A single glutamate, set in a loop, is the only acidic residue at the site considered here on the HTH_XRE domain containing protein of an uncultured Caudovirales phage. The rest of the site is largely helical and mixes hydrophobic side chains with polar and basic ones. Facing it is a helical minibinder of 67 residues.

The target sequence is: MLEPCVNHMTSFLGNNVNALRMPHYERRLLVAKRMKDARQDSGLTQRDIAQYLHIGQATYYRMEKAETEPSAVQLATLSGLYGLSVLWLLGMPNFVVNAARH

The starting binder is: EEEEEEEEEFAEFLFNALKELLESFGLKDEEKIDEAVEKIKKNPNLSVVELVEIMKKLVIELLAKKQ

Folding the sequences together gives this model.
Amino acid sequence: MLEPCVNHMTSFLGNNVNALRMPHYERRLLVAKRMKDARQDSGLTQRDIAQYLHIGQATYYRMEKAETEPSAVQLATLSGLYGLSVLWLLGMPNFVVNAARH
Amino acid sequence: EEEEEEEEEFAEFLFNALKELLESFGLKDEEKIDEAVEKIKKNPNLSVVELVEIMKKLVIELLAKKQ
Repeated sequence: MLEPCVNHMTSFLGNNVNALRMPHYERRLLVAKRMKDARQDSGLTQRDIAQYLHIGQATYYRMEKAETEPSAVQLATLSGLYGLSVLWLLGMPNFVVNAARH
Repeated sequence: EEEEEEEEEFAEFLFNALKELLESFGLKDEEKIDEAVEKIKKNPNLSVVELVEIMKKLVIELLAKKQ
């Protein structure tokens, strides 16, 4: 029986506020990391994503290195491709919870 | 034409994302979401930083109203 009480619900608002207050440089790094993780989990190459977004591979590579940022439209496009919440990609609060974790 | 259709798809996507964001704080306000979507639509090259700032302002404004 899992102990109930380190459950995320009791600190839910506090965690949401922390995600909201994340410094921009930290968010750039998080977005880049999540873009990379999502791409790798999908089995796609950087070239594949660059072609999907209609940009150069070097341009996409820089986004994954956090040297540049994607536009809001580009993130929305990737959110749709991967089936992930754009809020999750941004490190913003969201309701996507993997309650069915085994 | 195609540009208008892409803007409508982006607008619908934004609406749903902002609705999810507000629900994370226990908030609902479709009128304010529509206002934010319109602001974002007018700047299609909006950066992540600018998008996040609009999202933050929306949440803070509604939390202050809720009191």

All structures and binding effects described here are computed, and none is measured. Each variant makes one change to the template, meaning the best design so far, and is compared with it. The starting binder is the first template.

Is the F25→Y variant, changed in the binder's first helix, a weaker or stronger partner for the target?

Result: Much weaker, the prediction says. F25 rests against target N16 and P93, whereas the tyrosine variant cannot be placed on the target with confidence. The only addition is a hydroxyl, which suggests that the ring's tip has little room or no hydrogen-bond partner.

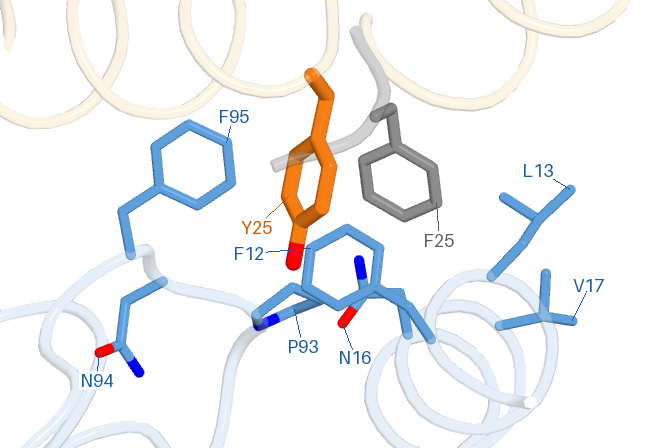
Binder F25→Y near target N16 and P93, with the old side chain gray, the new one orange and target residues blue. These views use one predicted model apiece and draw its polar contacts as dashes; a bond that most other predictions lack is treated as absent in the text.

After E23→A, also in the first helix, does the binder hold the target more or less avidly?

Result: Apparently neither; predicted binding is about the same. E23 leans on target F95, and alanine keeps no lasting contact. A glutamate against an aromatic ring probably contributes little. The template stays as it is.

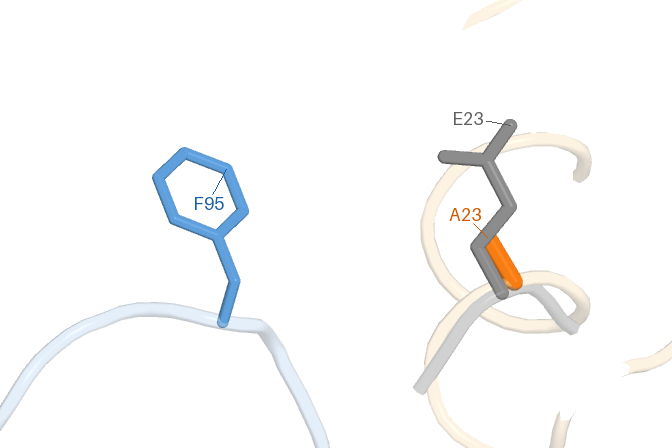
Binder E23→A beside target F95.

What does E20→Q, one turn earlier, do to affinity for the target?

Result: It leaves predicted affinity essentially unchanged. E20 hydrogen-bonds to target S85 and the backbone of F95, and lies against L87 and N94. Glutamine only grazes these residues, and binder F10 loses contact with target A72. The glutamate's charge and hydrogen bonds thus seem dispensable, though the change is not kept.

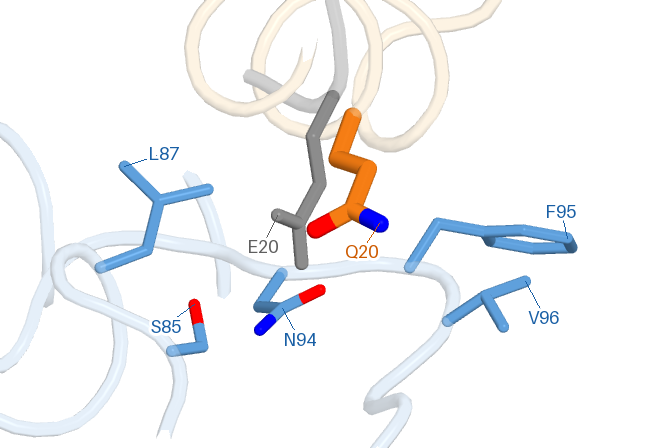
Binder E20→Q with target S85, L87, N94 and F95.

Is the L21→Y variant, changed in the first helix, a weaker or stronger partner?

Result: Far weaker, as modelled. L21 nestles against target L87, M92 and P93, a hydrophobic cluster well suited to leucine. With tyrosine, no reliable binding arrangement emerges. A larger, rigid ring with a polar tip plausibly fits this space badly.

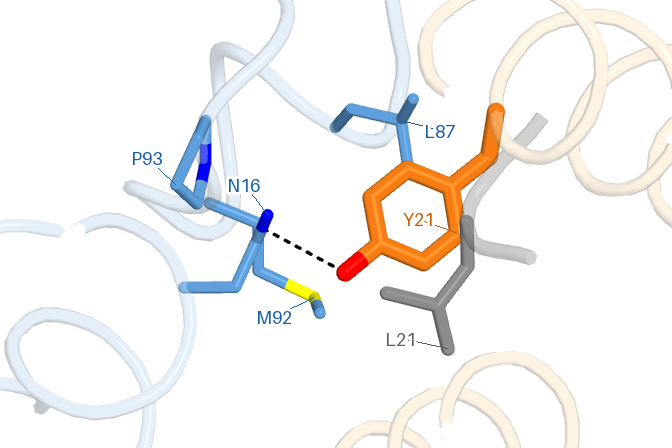
Binder L21→Y with target L87, M92 and P93.

After L51→I, in the third helix, does the binder bind more or less avidly?

Result: Much less avidly, by prediction. L51 sits against target A72, and with isoleucine the binder's position becomes uncertain. The two side chains are equal in size and similarly hydrophobic, so shape is the likely cause. Isoleucine branches next to the backbone, which may disturb the helix or its fit to the target.

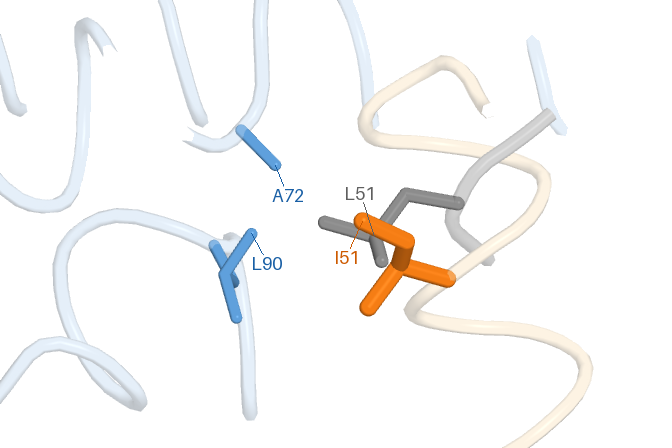
Binder L51→I near target A72 and L90.

What does M55→E, one turn along the third helix, do to affinity?

Result: It lowers predicted affinity sharply. M55 lies on target L87, L90 and M92, while the glutamate variant finds no convincing placement. Flexible, nonpolar methionine can mould itself to such a surface. A carboxylate would presumably have to shed its water there with nothing to offset its charge.

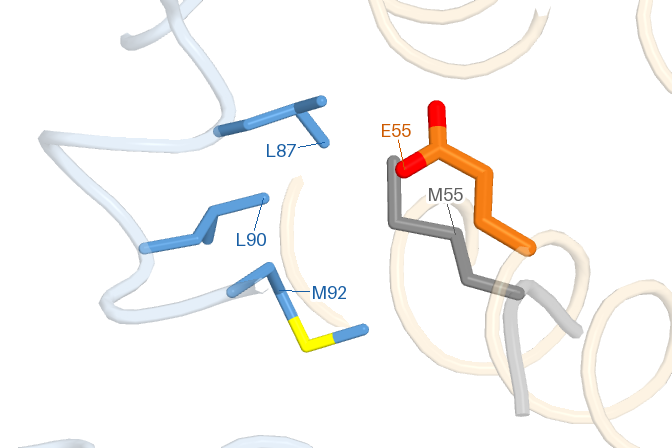
Binder M55→E with target L87, L90 and M92.

Is the V52→K variant, changed in the same helix, a weaker or stronger partner?

Result: Far weaker, the computation indicates. V52 is in contact with target R27, and the lysine variant has no dependable bound structure. Valine can rest against an arginine without bringing any charge. Lysine puts a second positive charge nearby and needs more room, and either could explain the loss.

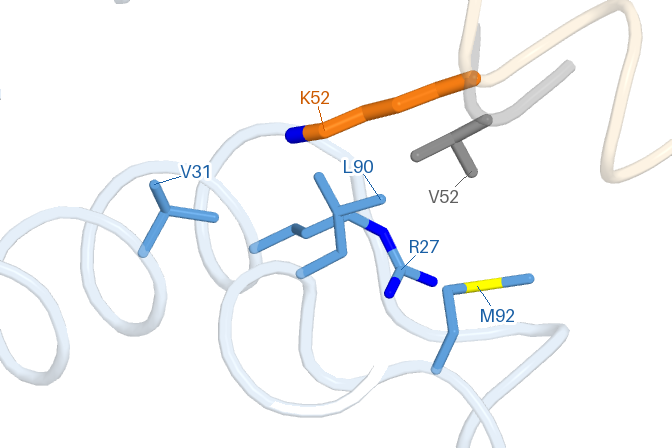
Binder V52→K with target R27, V31 and L90.

After F13→I, in the first helix, does the binder bind more or less avidly?

Result: More avidly, the prediction suggests. F13 touches target A76 and V86, whereas isoleucine touches only A76. Elsewhere, binder V48 gains contact with target E69, and binder L51 with target L90. The smaller hydrophobic side chain may let the third helix settle more closely against the target. This variant becomes the template.

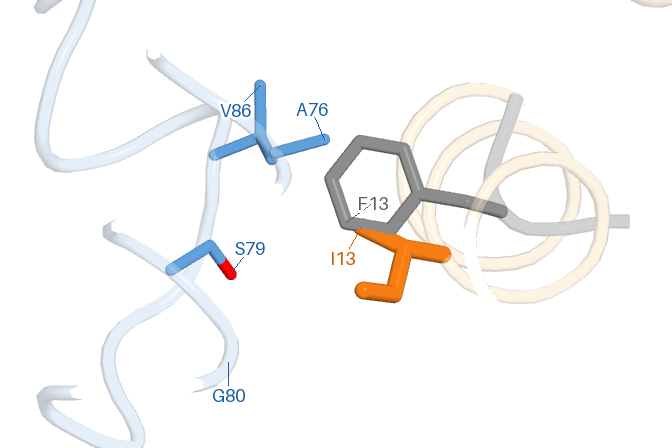
Binder F13→I with target A76 and V86.

What does P44→R, in the loop before the third helix, do to affinity?

Result: It leaves computed affinity about where it is. P44 makes a backbone-to-backbone hydrogen bond with target V73, while arginine merely brushes S71 and V73. Binder L46 gains packing against target A72, and binder V48 loses it against target E69. These shifts may cancel, and the template keeps its proline.

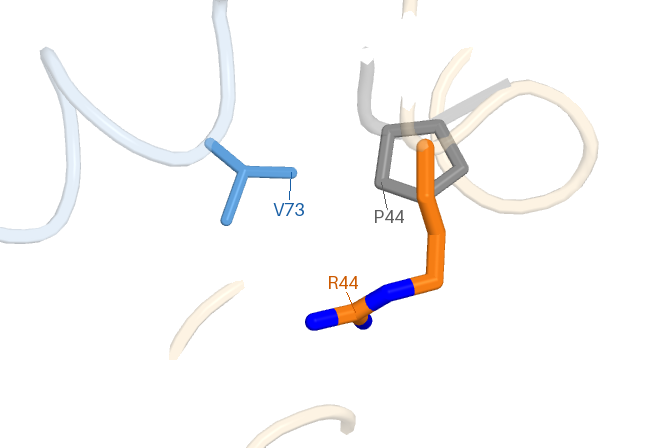
Binder P44→R beside target V73.

Is the I60→A variant, changed late in the third helix, a weaker or stronger partner?

Result: Stronger, as modelled. Neither side chain makes lasting contact with the target, so local contacts do not explain the gain. The first helix does shift: binder L14 meets target A76, binder A17 meets target V86, and binder S24 gains a hydrogen bond to target N16. Meanwhile binder F10 leaves target A72 and A76, and binder S24 leaves target P93. Alanine favors helices and may act through the binder's own fold. I60→A joins F13→I in the template.

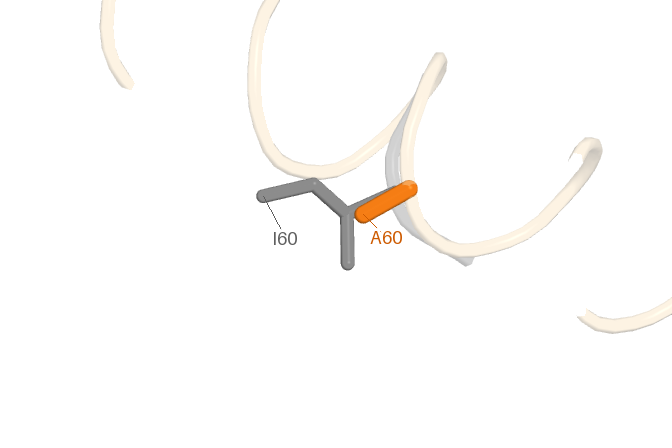
Binder I60→A, with no target residue close enough to be drawn.

After V48→R, near the start of the third helix, does the binder bind more or less avidly?

Result: Much less avidly, it is predicted. V48 forms a backbone-to-backbone hydrogen bond with target P70 and tucks its side chain against P70 and L90. The arginine variant cannot be positioned with any certainty. Target E69 is nearby as a possible charge partner, but a long, charged side chain apparently does not suit this nonpolar spot.

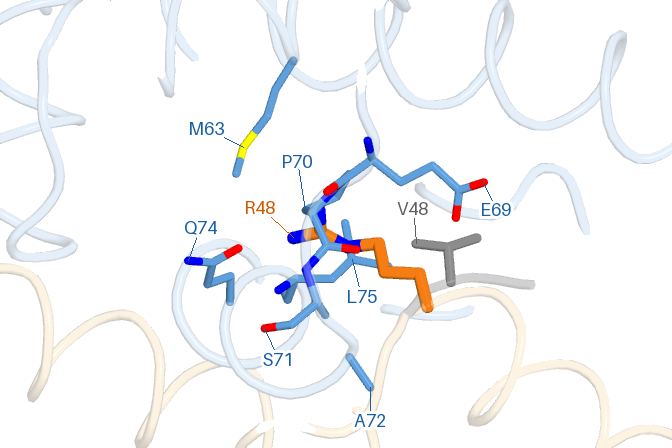
Binder V48→R with target E69, P70 and L75.

What does V49→T, at the next position, do to affinity?

Result: It raises predicted affinity. V49 lies against target H24 and hydrogen-bonds through its backbone to target E69. Threonine keeps both interactions and adds another hydrogen bond to E69, while binder V48 gains contact with target L75. Threonine has nearly the shape of valine, so it probably offers the carboxylate a hydroxyl without upsetting the fit. The change is carried into the template.

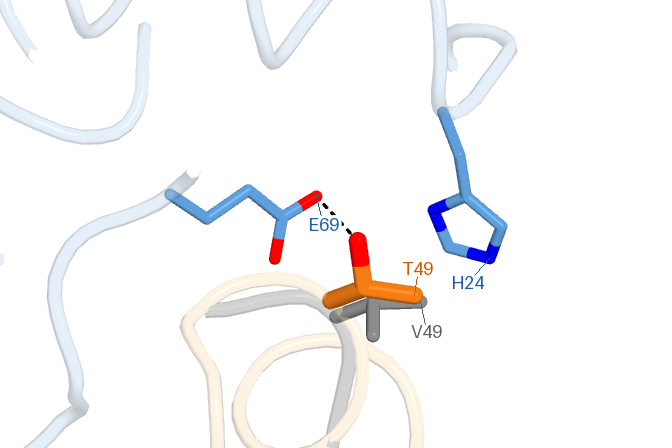
Binder V49→T with target H24 and E69.

Is the L14→R variant, changed in the first helix, a weaker or stronger partner?

Result: Much weaker, according to the computation. Leucine and arginine both touch target A76, so that contact alone does not explain the drop. Binder F25 moves from target L20 to L13, and binder V48 loses target L75, although binder L46 and L51 gain target A72 and L90, respectively. A charge beside a nonpolar surface may be costly and may unsettle the wider fit.

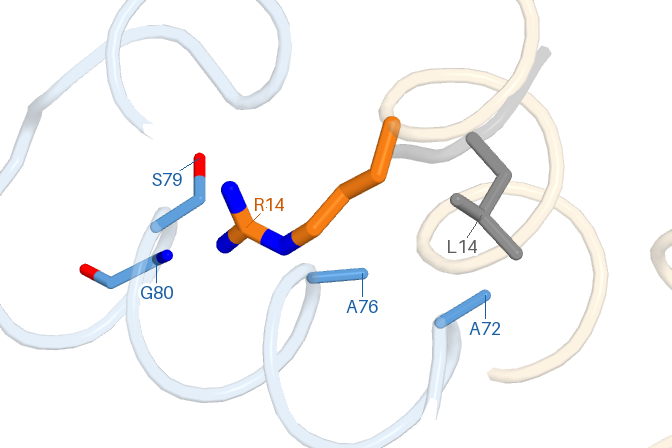
Binder L14→R with target A72, A76 and S79.

After L21→A, does the binder bind more or less avidly?

Result: Far less avidly, as modelled. In the current template, L21 packs against target L20 and L87. Alanine reaches neither and only skims target F95 and V96. Binder F25 also trades target L20 for L13, while binder L51 gains target L90. Alanine likely leaves a gap, and the earlier tyrosine result suggests that bulk alone is not enough to fill it well.

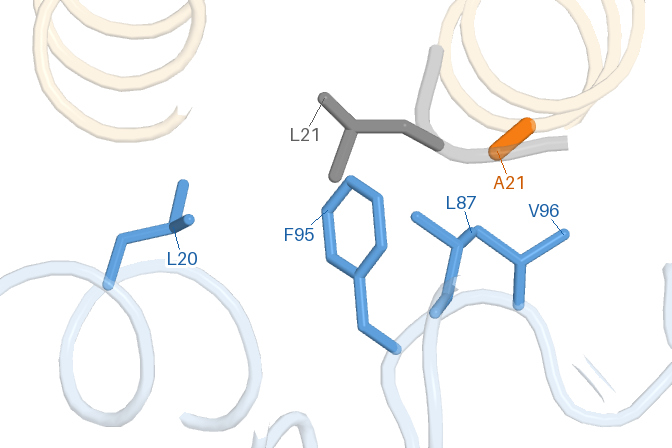
Binder L21→A with target L20, L87 and F95.

What does E53→Q, in the third helix, do to affinity?

Result: It makes little difference to predicted affinity. E53 touches and hydrogen-bonds to target H24, whereas glutamine makes no persistent contact. The bond seems to be worth little, perhaps because water can satisfy both partners about as well. The template retains E53.

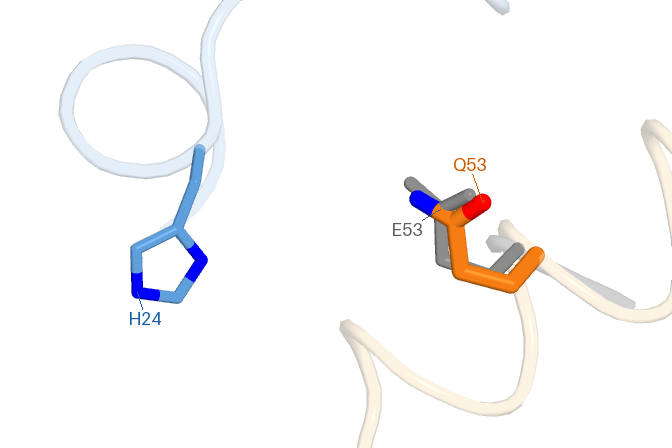
Binder E53→Q beside target H24.

Is the A17→M variant, changed in the first helix, a weaker or stronger partner?

Result: Weaker, the prediction indicates. A17 meets target V86, and methionine reaches both V86 and L87. Binder F10 regains target A72 and A76, and binder V48 regains target E69, but binder L14 loses target A76 and V48 loses target L75. The longer side chain may prop the binder away from its preferred seat, outweighing the added contacts.

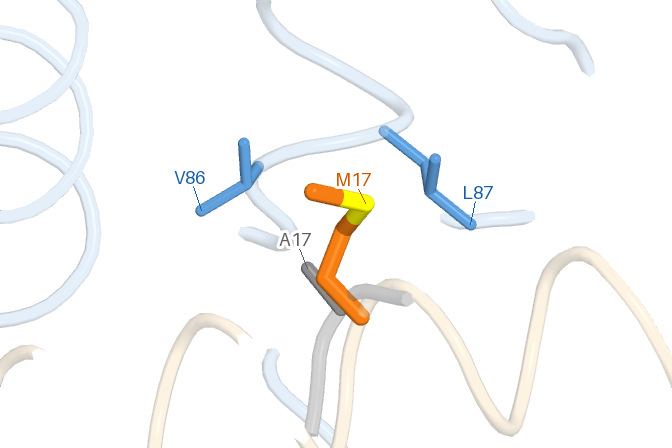
Binder A17→M with target V86 and L87.

After V48→K, does the binder bind more or less avidly?

Result: Much less avidly, by computation. V48 now packs against target P70, L75 and L90 and keeps its backbone hydrogen bond to P70. Lysine, like arginine, leaves the binder without a trustworthy placement. Both are long and positive, so these variants cannot separate the cost of size from that of charge.

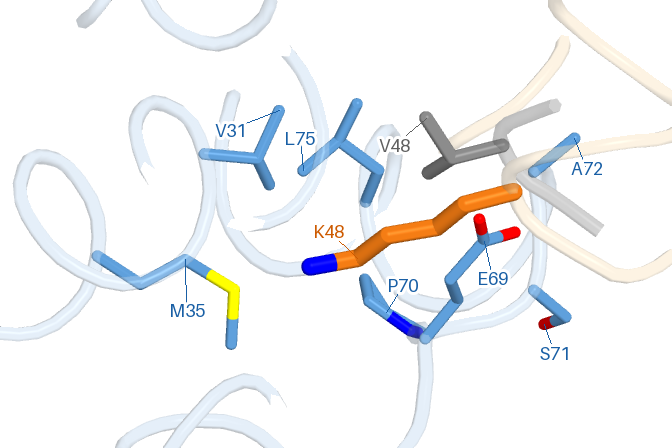
Binder V48→K with target E69, P70 and L75.

What does L21→N do to affinity?

Result: It lowers predicted affinity steeply. Leucine's packing against target L20 and L87 gives way to a complex that cannot be modelled with confidence. Asparagine is branched like leucine but polar, and two leucines offer its amide no side-chain partner. Taken with tyrosine and alanine, this suggests that the position needs both the right size and a nonpolar surface.

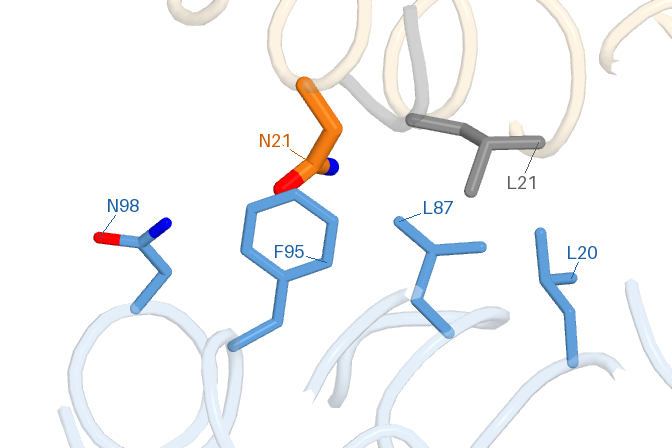
Binder L21→N with target L20, L87 and F95.

The best design overall carries F13→I, I60→A and V49→T. It is predicted to bind far better than the starting binder, and its interface is modelled with confidence.

Its sequence is: EEEEEEEEEFAEILFNALKELLESFGLKDEEKIDEAVEKIKKNPNLSVTELVEIMKKLVAELLAKKQ

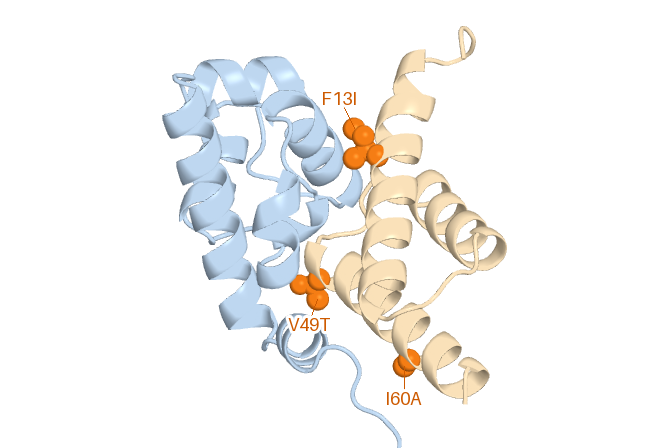
The whole final complex, with the target pale blue, the binder pale orange and the side chains that differ from the start as orange spheres.

For this target, the predictions favor closely fitted hydrophobic side chains on the binder's first and third helices. In the first, L21 covers target L20 and L87, F25 meets target N16, V17 and L20, and L14 rests on target A76. In the third, V48 fits against target P70, L75 and L90, L51 against target A72, V52 against target R27, and M55 against target L87 and L90. Smaller residues are favored at some binder positions: isoleucine over phenylalanine at 13, alanine over methionine at 17 and, away from the interface, alanine over isoleucine at 60.

Among polar contacts, the predictions favor a threonine at binder position 49 that hydrogen-bonds to target E69. Beside it, the backbones of binder L46 and V48 pair with those of target A72 and P70. Binder positions 20, 23, 44 and 53 each tolerate the one replacement tried.

The changes to avoid, as modelled, are long charged side chains at binder positions 14, 48, 52 and 55, and a tiny, polar or bulky aromatic residue at 21. Even close substitutes, tyrosine at 25 and isoleucine at 51, are strongly disfavored, so exact shape appears to matter here alongside hydrophobicity.